Substitutions in a nanobody against bacterial ribonuclease P protein

The starting design was a 124-residue nanobody modelled against the protein component of bacterial ribonuclease P, where it lay across a helix and a neighbouring stretch of strand and loop. All structures and binding effects described here were computed and would need experimental confirmation.

Target sequence: MALKLFTIKKRSTFVMVRKLGSYIKGKNINVQILHNQNLEKSIGVGYTASKKIGNAVKRNKAKRIMRELARKIIINGKINSYYVLIAKSSLLDEKFSNLLIELKEKIND

Starting nanobody: EVQVVESGGGLVQPGGSLRLSCAASGFTFDFSDVVLAWYRQAPGNQHERVAIIKPGGNTNYRDSVKGRFTISRDNAKNTGYLQMNSLKSEDTAVYYCATLFLGGGDDDDGKLYWGQGTQVTVSS

Structure prediction before any mutation:
């Protein structure tokens, strides 16, 4: 069965990942990680954006950037895991290539 | 006040078994709605989750304990369990029970309660 990403939808899953998972702070992106879940060899990814980023248009843009990052970086993460990506206000001002490097370093640590 | 108390730790030889208990009290919500997890911490190491059981009974294990440890719960007694079989020296740690109450409201941040821990030592 091929590895795939799916989007976390349930609030209870976000709470569980935040409370029981690991937390990695970054310059532009914070990451919460919860391993060893029954996800049929897939990876669940959640996207949140700080209200400090701005209005809904800016927050949706940040989430769109993070989905693109996840397709490139989190796809190579640990299977049966949840990853929640949290955009900080600086994300929209950062080059995509730098965001890729930042995220790769956080999930490999 | 909510209290979580672990018990059942002790000294055991490699290959032995222990059963840990996690008793919860002092809450007003249904224990069946709790996410219950066992964590452990050896000296000089970060804590690590070894097992989790969700409402509805879904369980997950750290790869190093799969097939040897079994998490379970008795909701009528507000108690969780960790059956540990085929113990190895690397299982030596303080074991902690974590209970996560997911709350009722959409903005509720959940409540996480920890016990004080119970020592498990696997030694010849």
């Amino acid at each position: 069965m091929a590895l795939k990403l799916f989007t976390i939808k349930k609030r209870s899953t976000f709470v569980m990942v935040r409370k029981l998972g690991s937390y990695i702070k970054g310059k532009n992106i914070n990451v919460q990680i919860l391993h060893n879940q029954n996800l049929e060899k897939s990876i669940g990814v959640g996207y949140t954006a700080s209200k400090k980023i701005g209005n809904a248009v800016k927050r949706n843009k940040a989430k769109r950037i993070m989905r693109e990052l996840a397709r490139k970086i989190i796809i190579n993460g640990k299977i049966n895991s949840y990853y929640v990506l949290i955009a900080k206000s600086s994300l929209l001002d950062e080059k995509f290539s730098n965001l890729l490097i930042e995220l790769k370093e956080k999930i490999n640590d | 006040e909510v209290q979580v108390v672990e018990s059942g730790g002790g000294l055991v030889q490699p290959g032995g078994s222990l059963r840990l208990s996690c008793a919860a009290s002092g809450f007003t919500f249904d224990f069946s709605d709790v996410v219950l997890a066992w964590y452990r911490q050896a000296p000089g190491n970060q804590h690590e989750r070894v097992a989790i059981i969700k409402p509805g009974g879904n369980t997950n294990y750290r790869d190093s304990v799969k097939g040897r440890f079994t998490i379970s719960r008795d909701n009528a007694k507000n108690t969780g369990y960790l059956q540990m079989n085929s113990l190895k020296s690397e299982d030596t740690a303080v074991y902690y029970c974590a209970t996560l109450f997911l709350g009722g409201g959409d903005d509720d941040d959940g409540k996480l309660y920890w016990g004080q821990g119970t020592q498990v030592t696997v030694s010849s």

Residues are numbered sequentially along each chain, without an antibody numbering scheme. The nanobody's CDR3 covered the helix, with Leu100 resting against target Met16, Lys19 and Leu20, and Leu102 against target Val15. The backbone at Gly105, Asp106 and Asp108 hydrogen-bonded to target Arg11, while Asp109 formed a salt bridge with target Arg18.

In CDR2, Lys54 lay against target Met16 and hydrogen-bonded to target Gln37, and Asn60 met the target loop from Asn36 to Asn38. In the framework, Tyr39 touched target Leu20 and hydrogen-bonded to its backbone, while Arg49 leaned on target Leu34 and bonded to the backbone of target His35.

The first step was Val35Tyr + Lys54Gln + Asn60Leu, and binding was expected to be far weaker than the starting design's. Val35, in CDR1, had only grazed target Met16 and Leu20, while the other two residues supplied the CDR2 contacts. The variant could not be placed reliably on the target, so its new contacts were unknown. Crowding by the tyrosine or the altered polar groups in CDR2 could each have contributed.

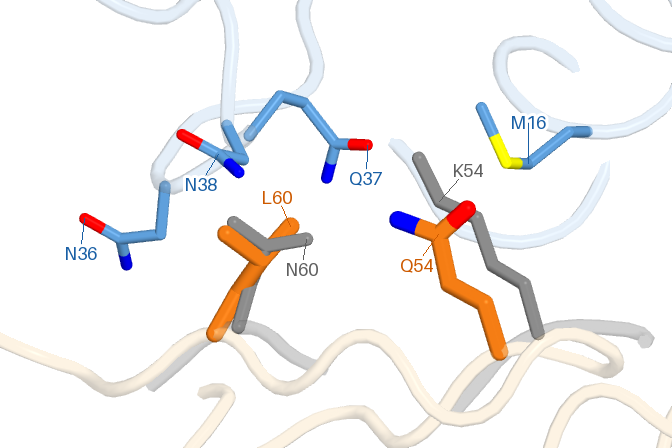
Asn60Leu and Lys54Gln beside target Met16, Asn36, Gln37 and Asn38, with old side chains in gray, new ones in orange and target residues in blue. Dashes in these pictures mark polar contacts in a single prediction; some don't hold up in repeat predictions, and the text doesn't count them.

The second step tried Lys54Leu alone, and the prediction came down to poorer binding. Leucine could in principle replace lysine's hydrocarbon stem against target Met16, but it has no amino group to bond with target Gln37. That explanation remained tentative, since no dependable binding arrangement emerged. The starting design stayed the current lead.

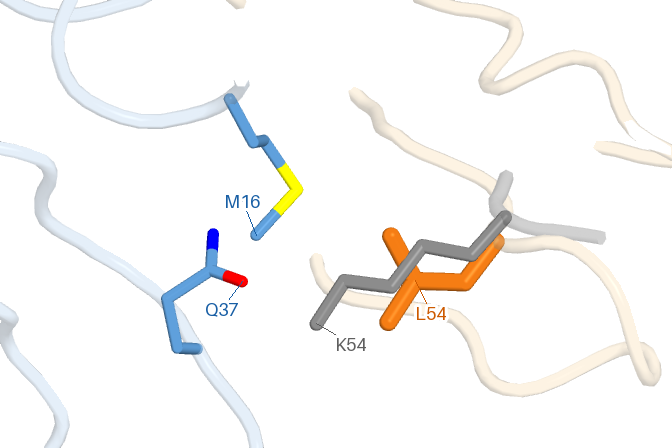
Lys54Leu with target Met16 and Gln37.

The third step, Phe101Asp in CDR3, was thought to leave the nanobody better able to bind, and it became the current lead. Neither side chain made a lasting contact with the target, but the surrounding interactions shifted. Binder Arg49 gained a hydrogen bond to the backbone of target Leu20, and the backbones of binder Leu102 and Asp108 gained bonds to target Arg11 and Arg18, respectively. Meanwhile, binder Lys54 lost its bond to target Gln37, Asn60 its packing on target Asn36, and Asp106 its bond to target Arg11. The benefit was presumably indirect, perhaps through a different CDR3 conformation or added negative charge near a basic helix.

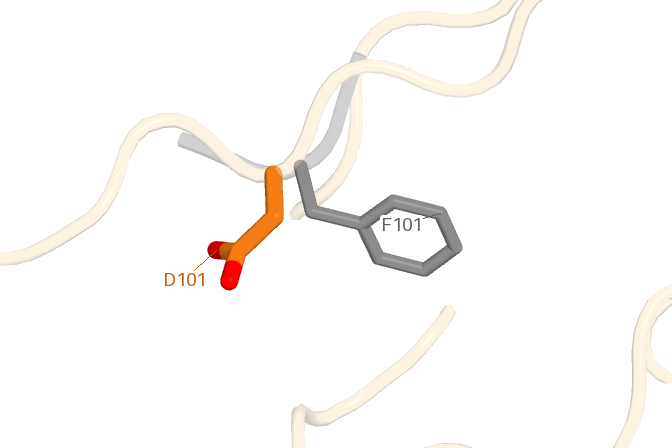
Phe101Asp, with no target residue close enough to be drawn.

For the fourth step, Val35Leu + Tyr61Phe + Asp108Thr, expected binding was weaker than the current lead's. Leu35 reached target Leu20 as well as Met16, position 61 still only brushed target Asn36, and the backbone bond at position 108 moved from target Arg18 to Arg11. Binder Lys54 regained its bond to target Gln37, but Tyr39 lost its hold on target Leu20, and Leu100 came off target Met16. The larger residue at 35 may have displaced its neighbours, although it was not tested alone.

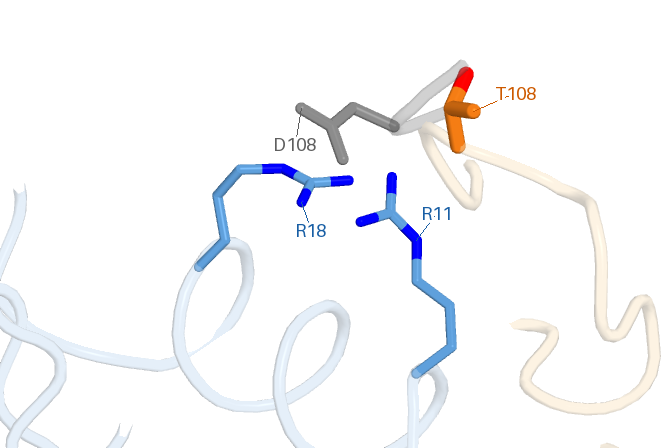
Asp108Thr with target Arg11 and Arg18.

The fifth step was Thr28Gly + Asn60Ser + Leu102Phe, and the computed verdict was much poorer binding. Thr28 had made no persistent contact, whereas Asn60 had touched target Gln37 and bonded to the backbone of target Asn38, and Leu102 had engaged target Arg11 and Val15. With no trustworthy placement of the variant, the loss could not be traced to a particular substitution.

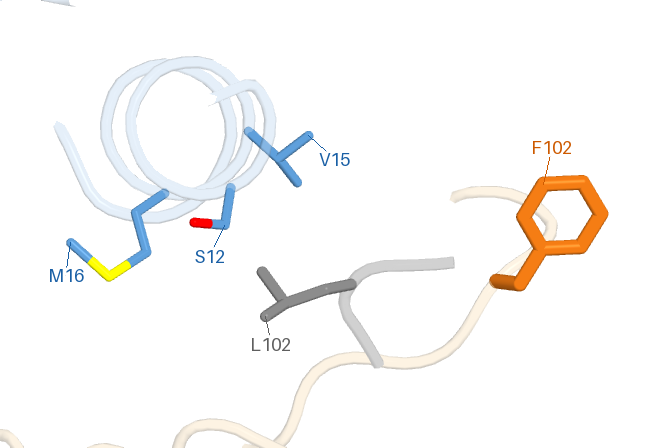
Leu102Phe with target Ser12, Val15 and Met16, the variant overlaid on the earlier design's pose.

The sixth step returned to Lys54Leu, now with Asp101 present, and was predicted to leave the nanobody less able to bind. Leucine lay against target Met16 as lysine had. Binder Ile52 gained packing on target Met16, Asn60 gained packing on target Asn38, and Asp109 formed a salt bridge with target Lys19. However, two hydrogen bonds that had arrived with Asp101 disappeared, from Arg49 to target Leu20 and from Asp108 to target Arg18. Those losses may have outweighed the gains.

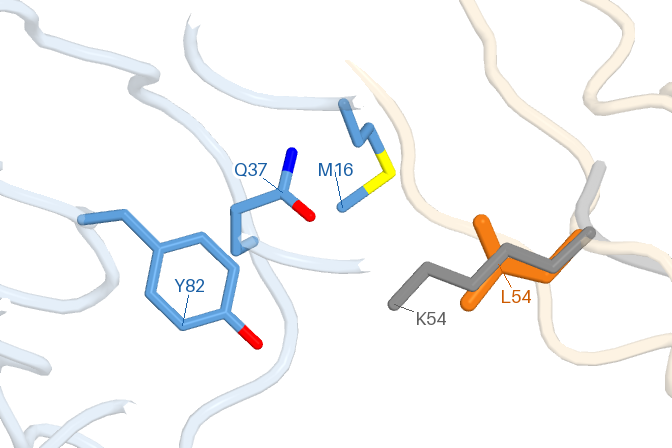
Lys54Leu with target Met16, Gln37 and Tyr82.

For the seventh step, Asp33Ala + Leu36Ile + Asn60Ser, binding was expected to be stronger than the current lead's, and all three substitutions were carried forward with Asp101. The two CDR1 positions had no sustained target contact before or after. The shorter Ser60 stayed against target Gln37 and bonded to the target backbone at Asn36 instead of Asn38, while binder Tyr39 lost its packing on target Leu20. Serine may have fitted that loop better, but an indirect contribution from CDR1 was equally possible.

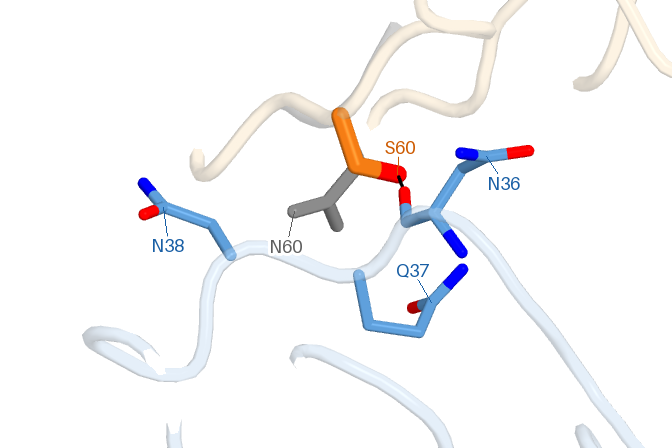
Asn60Ser with target Asn36, Gln37 and Asn38.

The eighth step was Ile36Val, and the upshot was essentially unchanged predicted binding. Neither residue engaged the target, and shortening one branched hydrophobic side chain by a carbon appeared to be tolerated. The current lead kept Ile36.

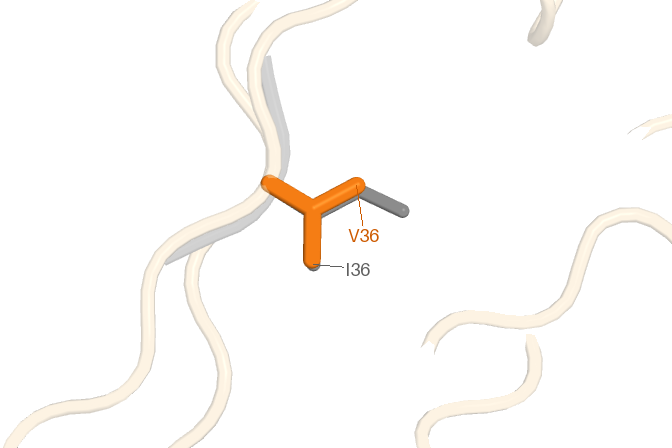
Ile36Val, with no target residue near enough to be shown.

The ninth step, Lys54Leu + Leu102Phe + Gly103Ser, was thought to leave the nanobody far less able to bind. Leu54 kept contact with target Met16. Phe102 spread across target Ser12, Val15 and Met16 but lacked leucine's backbone bond to target Arg11, although binder Asp106 gained one. Ser103 lost glycine's glancing contact with that arginine. Glycine allows backbone angles that serine disfavors, so strain in CDR3 was one possible cause.

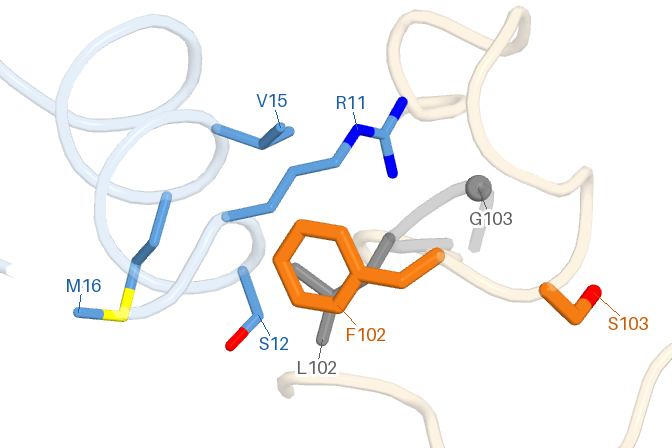
Leu102Phe and Gly103Ser with target Arg11, Ser12, Val15 and Met16.

For the tenth step, Lys54Leu + Asp101Asn + Leu102Phe, modelled binding was weaker than the current lead's. Leu54 scarcely reached target Met16, and Phe102 touched target Ser12 and Val15 without the backbone bond to target Arg11. Asn101, like the aspartate, made no stable contact, but it removed a negative charge. Either the thinner contacts or the lost charge could have mattered.

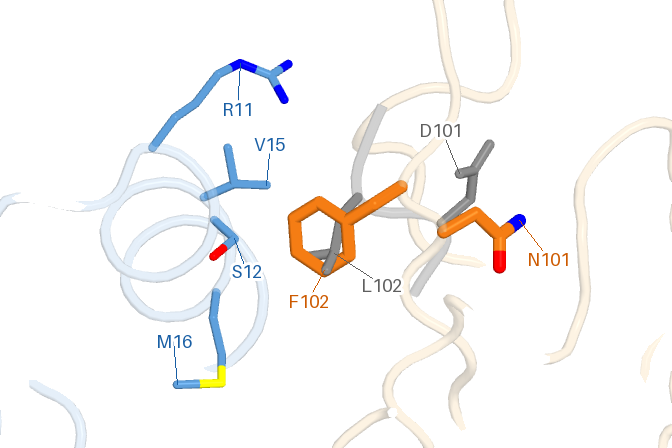
Leu102Phe and Asp101Asn with target Arg11, Ser12, Val15 and Met16.

The eleventh step was Leu100Asn, and the prediction was much poorer binding. Leucine had sat against target Met16, Lys19 and Leu20, whose side chains offer a largely nonpolar surface. Asparagine is similar in size but polar, and the variant had no convincing position on the target. Because this substitution came alone, it suggested that Leu100 was a hydrophobic anchor.

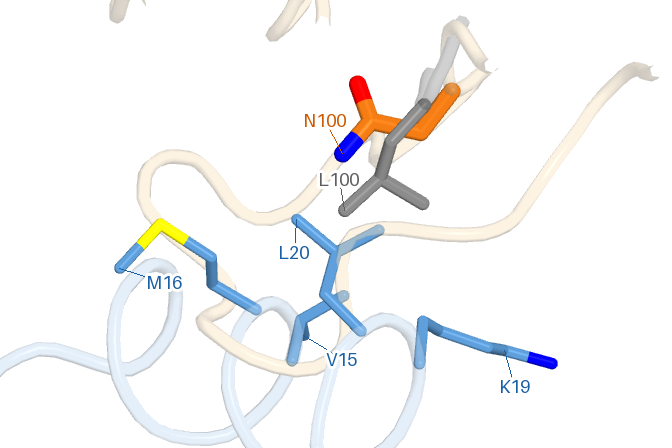
Leu100Asn with target Val15, Met16, Lys19 and Leu20, the variant overlaid on the earlier design's pose.

The twelfth step, Ile52His + Ser60Asp + Gly105Pro, was predicted to leave the nanobody much less able to bind. Ile52 had skimmed target Leu20 and Gln37, whereas histidine settled against target Met16. Asp60 stayed on target Gln37 and moved its hydrogen bond to the backbone of target Asn38. Pro105 lost glycine's faint contact with target Arg11, though binder Gly104 gained a backbone bond there, and binder Leu112 came away from target Leu20. A stiffened CDR3 or the cost of partly burying polar groups might have been responsible.

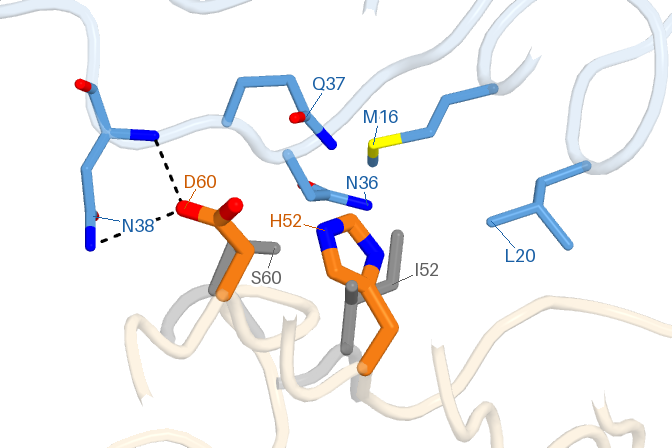
Ser60Asp and Ile52His with target Met16, Leu20, Asn36, Gln37 and Asn38.

For the thirteenth step, Val34Thr + Lys54Leu + Asp101Asn, binding was expected to fall below the current lead's. Position 54 still lay against target Met16, and positions 34 and 101 remained without regular contacts. The contacts therefore did not explain the decline.

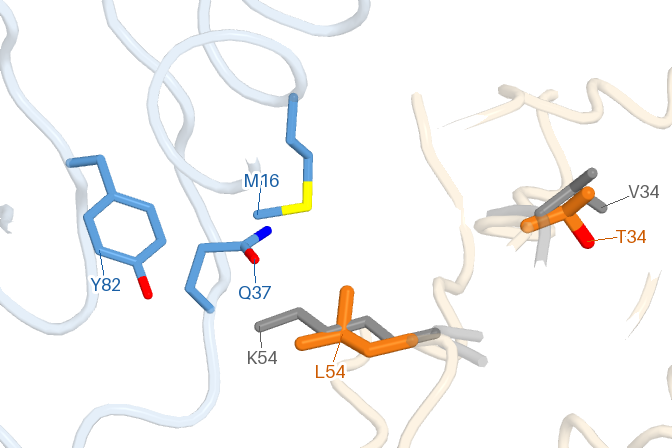
Lys54Leu and Val34Thr with target Met16, Gln37 and Tyr82.

The fourteenth step isolated Leu102Phe, and computed binding was about the same, so the current lead kept leucine. The ring extended the contact from target Val15 to Ser12 and Met16, and this time the backbone bond to target Arg11 survived. The helix apparently had room for an aromatic residue without rewarding it. Phenylalanine alone was thus unlikely to explain the earlier losses in combinations containing it.

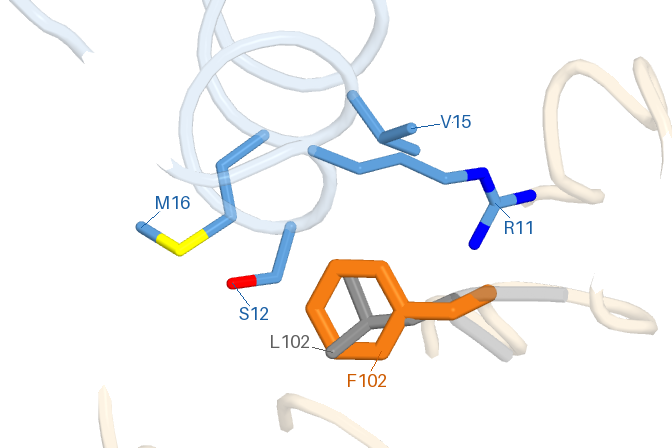
Leu102Phe with target Arg11, Ser12, Val15 and Met16.

The fifteenth step, Ile52Val + Gly103Lys + Asp109Ser, was thought to leave the nanobody far less able to bind. Only light contacts vanished: Ile52 with target Leu20 and Gln37, Gly103 with target Arg11, and Asp109 with target Arg18 and Lys19. Charge offered a more plausible explanation, since adding lysine and removing aspartate made CDR3 less complementary to the basic helix. Losing the flexibility of Gly103 may also have hurt.

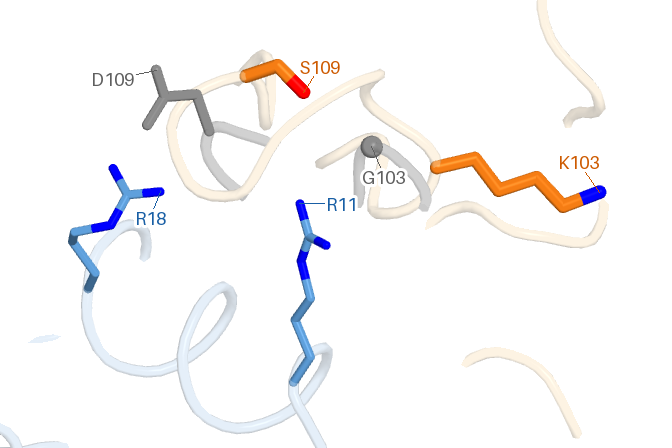
Asp109Ser and Gly103Lys with target Arg11 and Arg18.

For the sixteenth step, Ala33Gly + Lys54Leu + Ser60Gly, predicted binding was stronger, and the variant became the current lead. Position 33 still had no settled contact, and Leu54 kept the packing on target Met16. Gly60 gave up serine's hydrogen bond and only grazed the target loop, but nearby binder Asn58 now bonded to both the backbone and side chain of target Asn38. Binder Leu102 also reached target Met16, while Arg49 lost its bond to target Leu20. Lys54Leu alone had been unfavorable in earlier backgrounds, so its effect probably depended on its neighbours. Gly60 may have let CDR2 settle differently, though no variant isolated it.

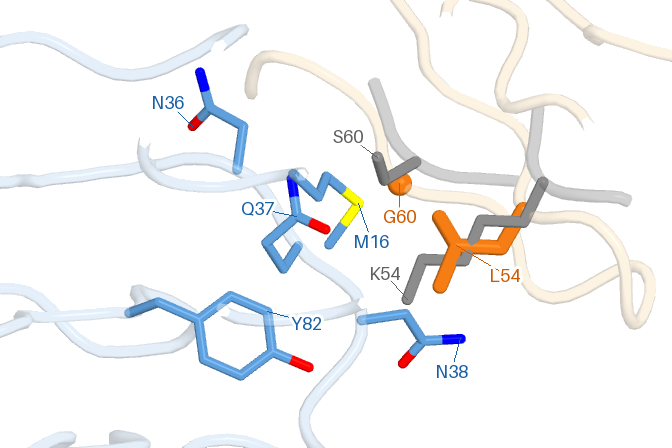
Ser60Gly and Lys54Leu with target Met16, Asn36, Gln37, Asn38 and Tyr82.

The seventeenth step was Val34Thr, and predicted binding came out essentially unaffected. Neither of these similarly shaped residues held on to the target. The bond from binder Asn58 to the backbone of target Asn38 and that from Asp106 to target Arg11 dropped out at no apparent cost, a caution against relying on any single modelled hydrogen bond. Val34 was retained.

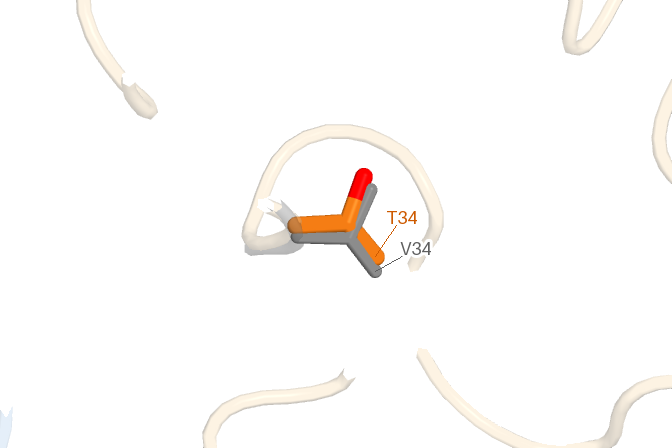
Val34Thr, with no target residue close enough to appear.

The best design overall came from the sixteenth step and was predicted to bind far better than the start, with a confidently modelled interface. Relative to the start, it carried Asp33Gly + Leu36Ile + Lys54Leu + Asn60Gly + Phe101Asp.

Final nanobody: EVQVVESGGGLVQPGGSLRLSCAASGFTFDFSGVVIAWYRQAPGNQHERVAIILPGGNTGYRDSVKGRFTISRDNAKNTGYLQMNSLKSEDTAVYYCATLDLGGGDDDDGKLYWGQGTQVTVSS

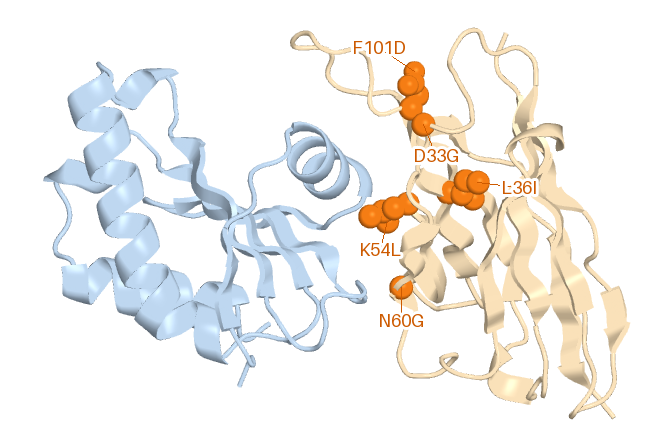
The whole final complex, with the target in pale blue, the binder in pale orange and side chains that differ from the start as orange spheres.

Taken together, the predictions favored a binder that covered target Val15, Met16 and Leu20 with hydrophobic side chains. Binder Leu100 was the clearest requirement, supported by Val35, Leu54, Leu112 and either leucine or phenylalanine at 102, while framework Tyr39 and Arg49 supplied hydrogen bonds to the target backbone. They also favored an acidic, glycine-rich CDR3, with its backbone available to target Arg11, Asp109 facing target Arg18 and Lys19, and aspartate in place of phenylalanine at 101. Beside the target loop, the favored designs had a small serine or glycine at 60, and the best let Asn58 reach target Asn38.

The predictions argued against a polar residue at binder position 100, and against Leu54 without the accompanying glycines at 33 and 60. Less certainly, because those substitutions came in groups, they also argued against enlarging Val35, replacing Gly103 or Gly105, and making CDR3 more positive.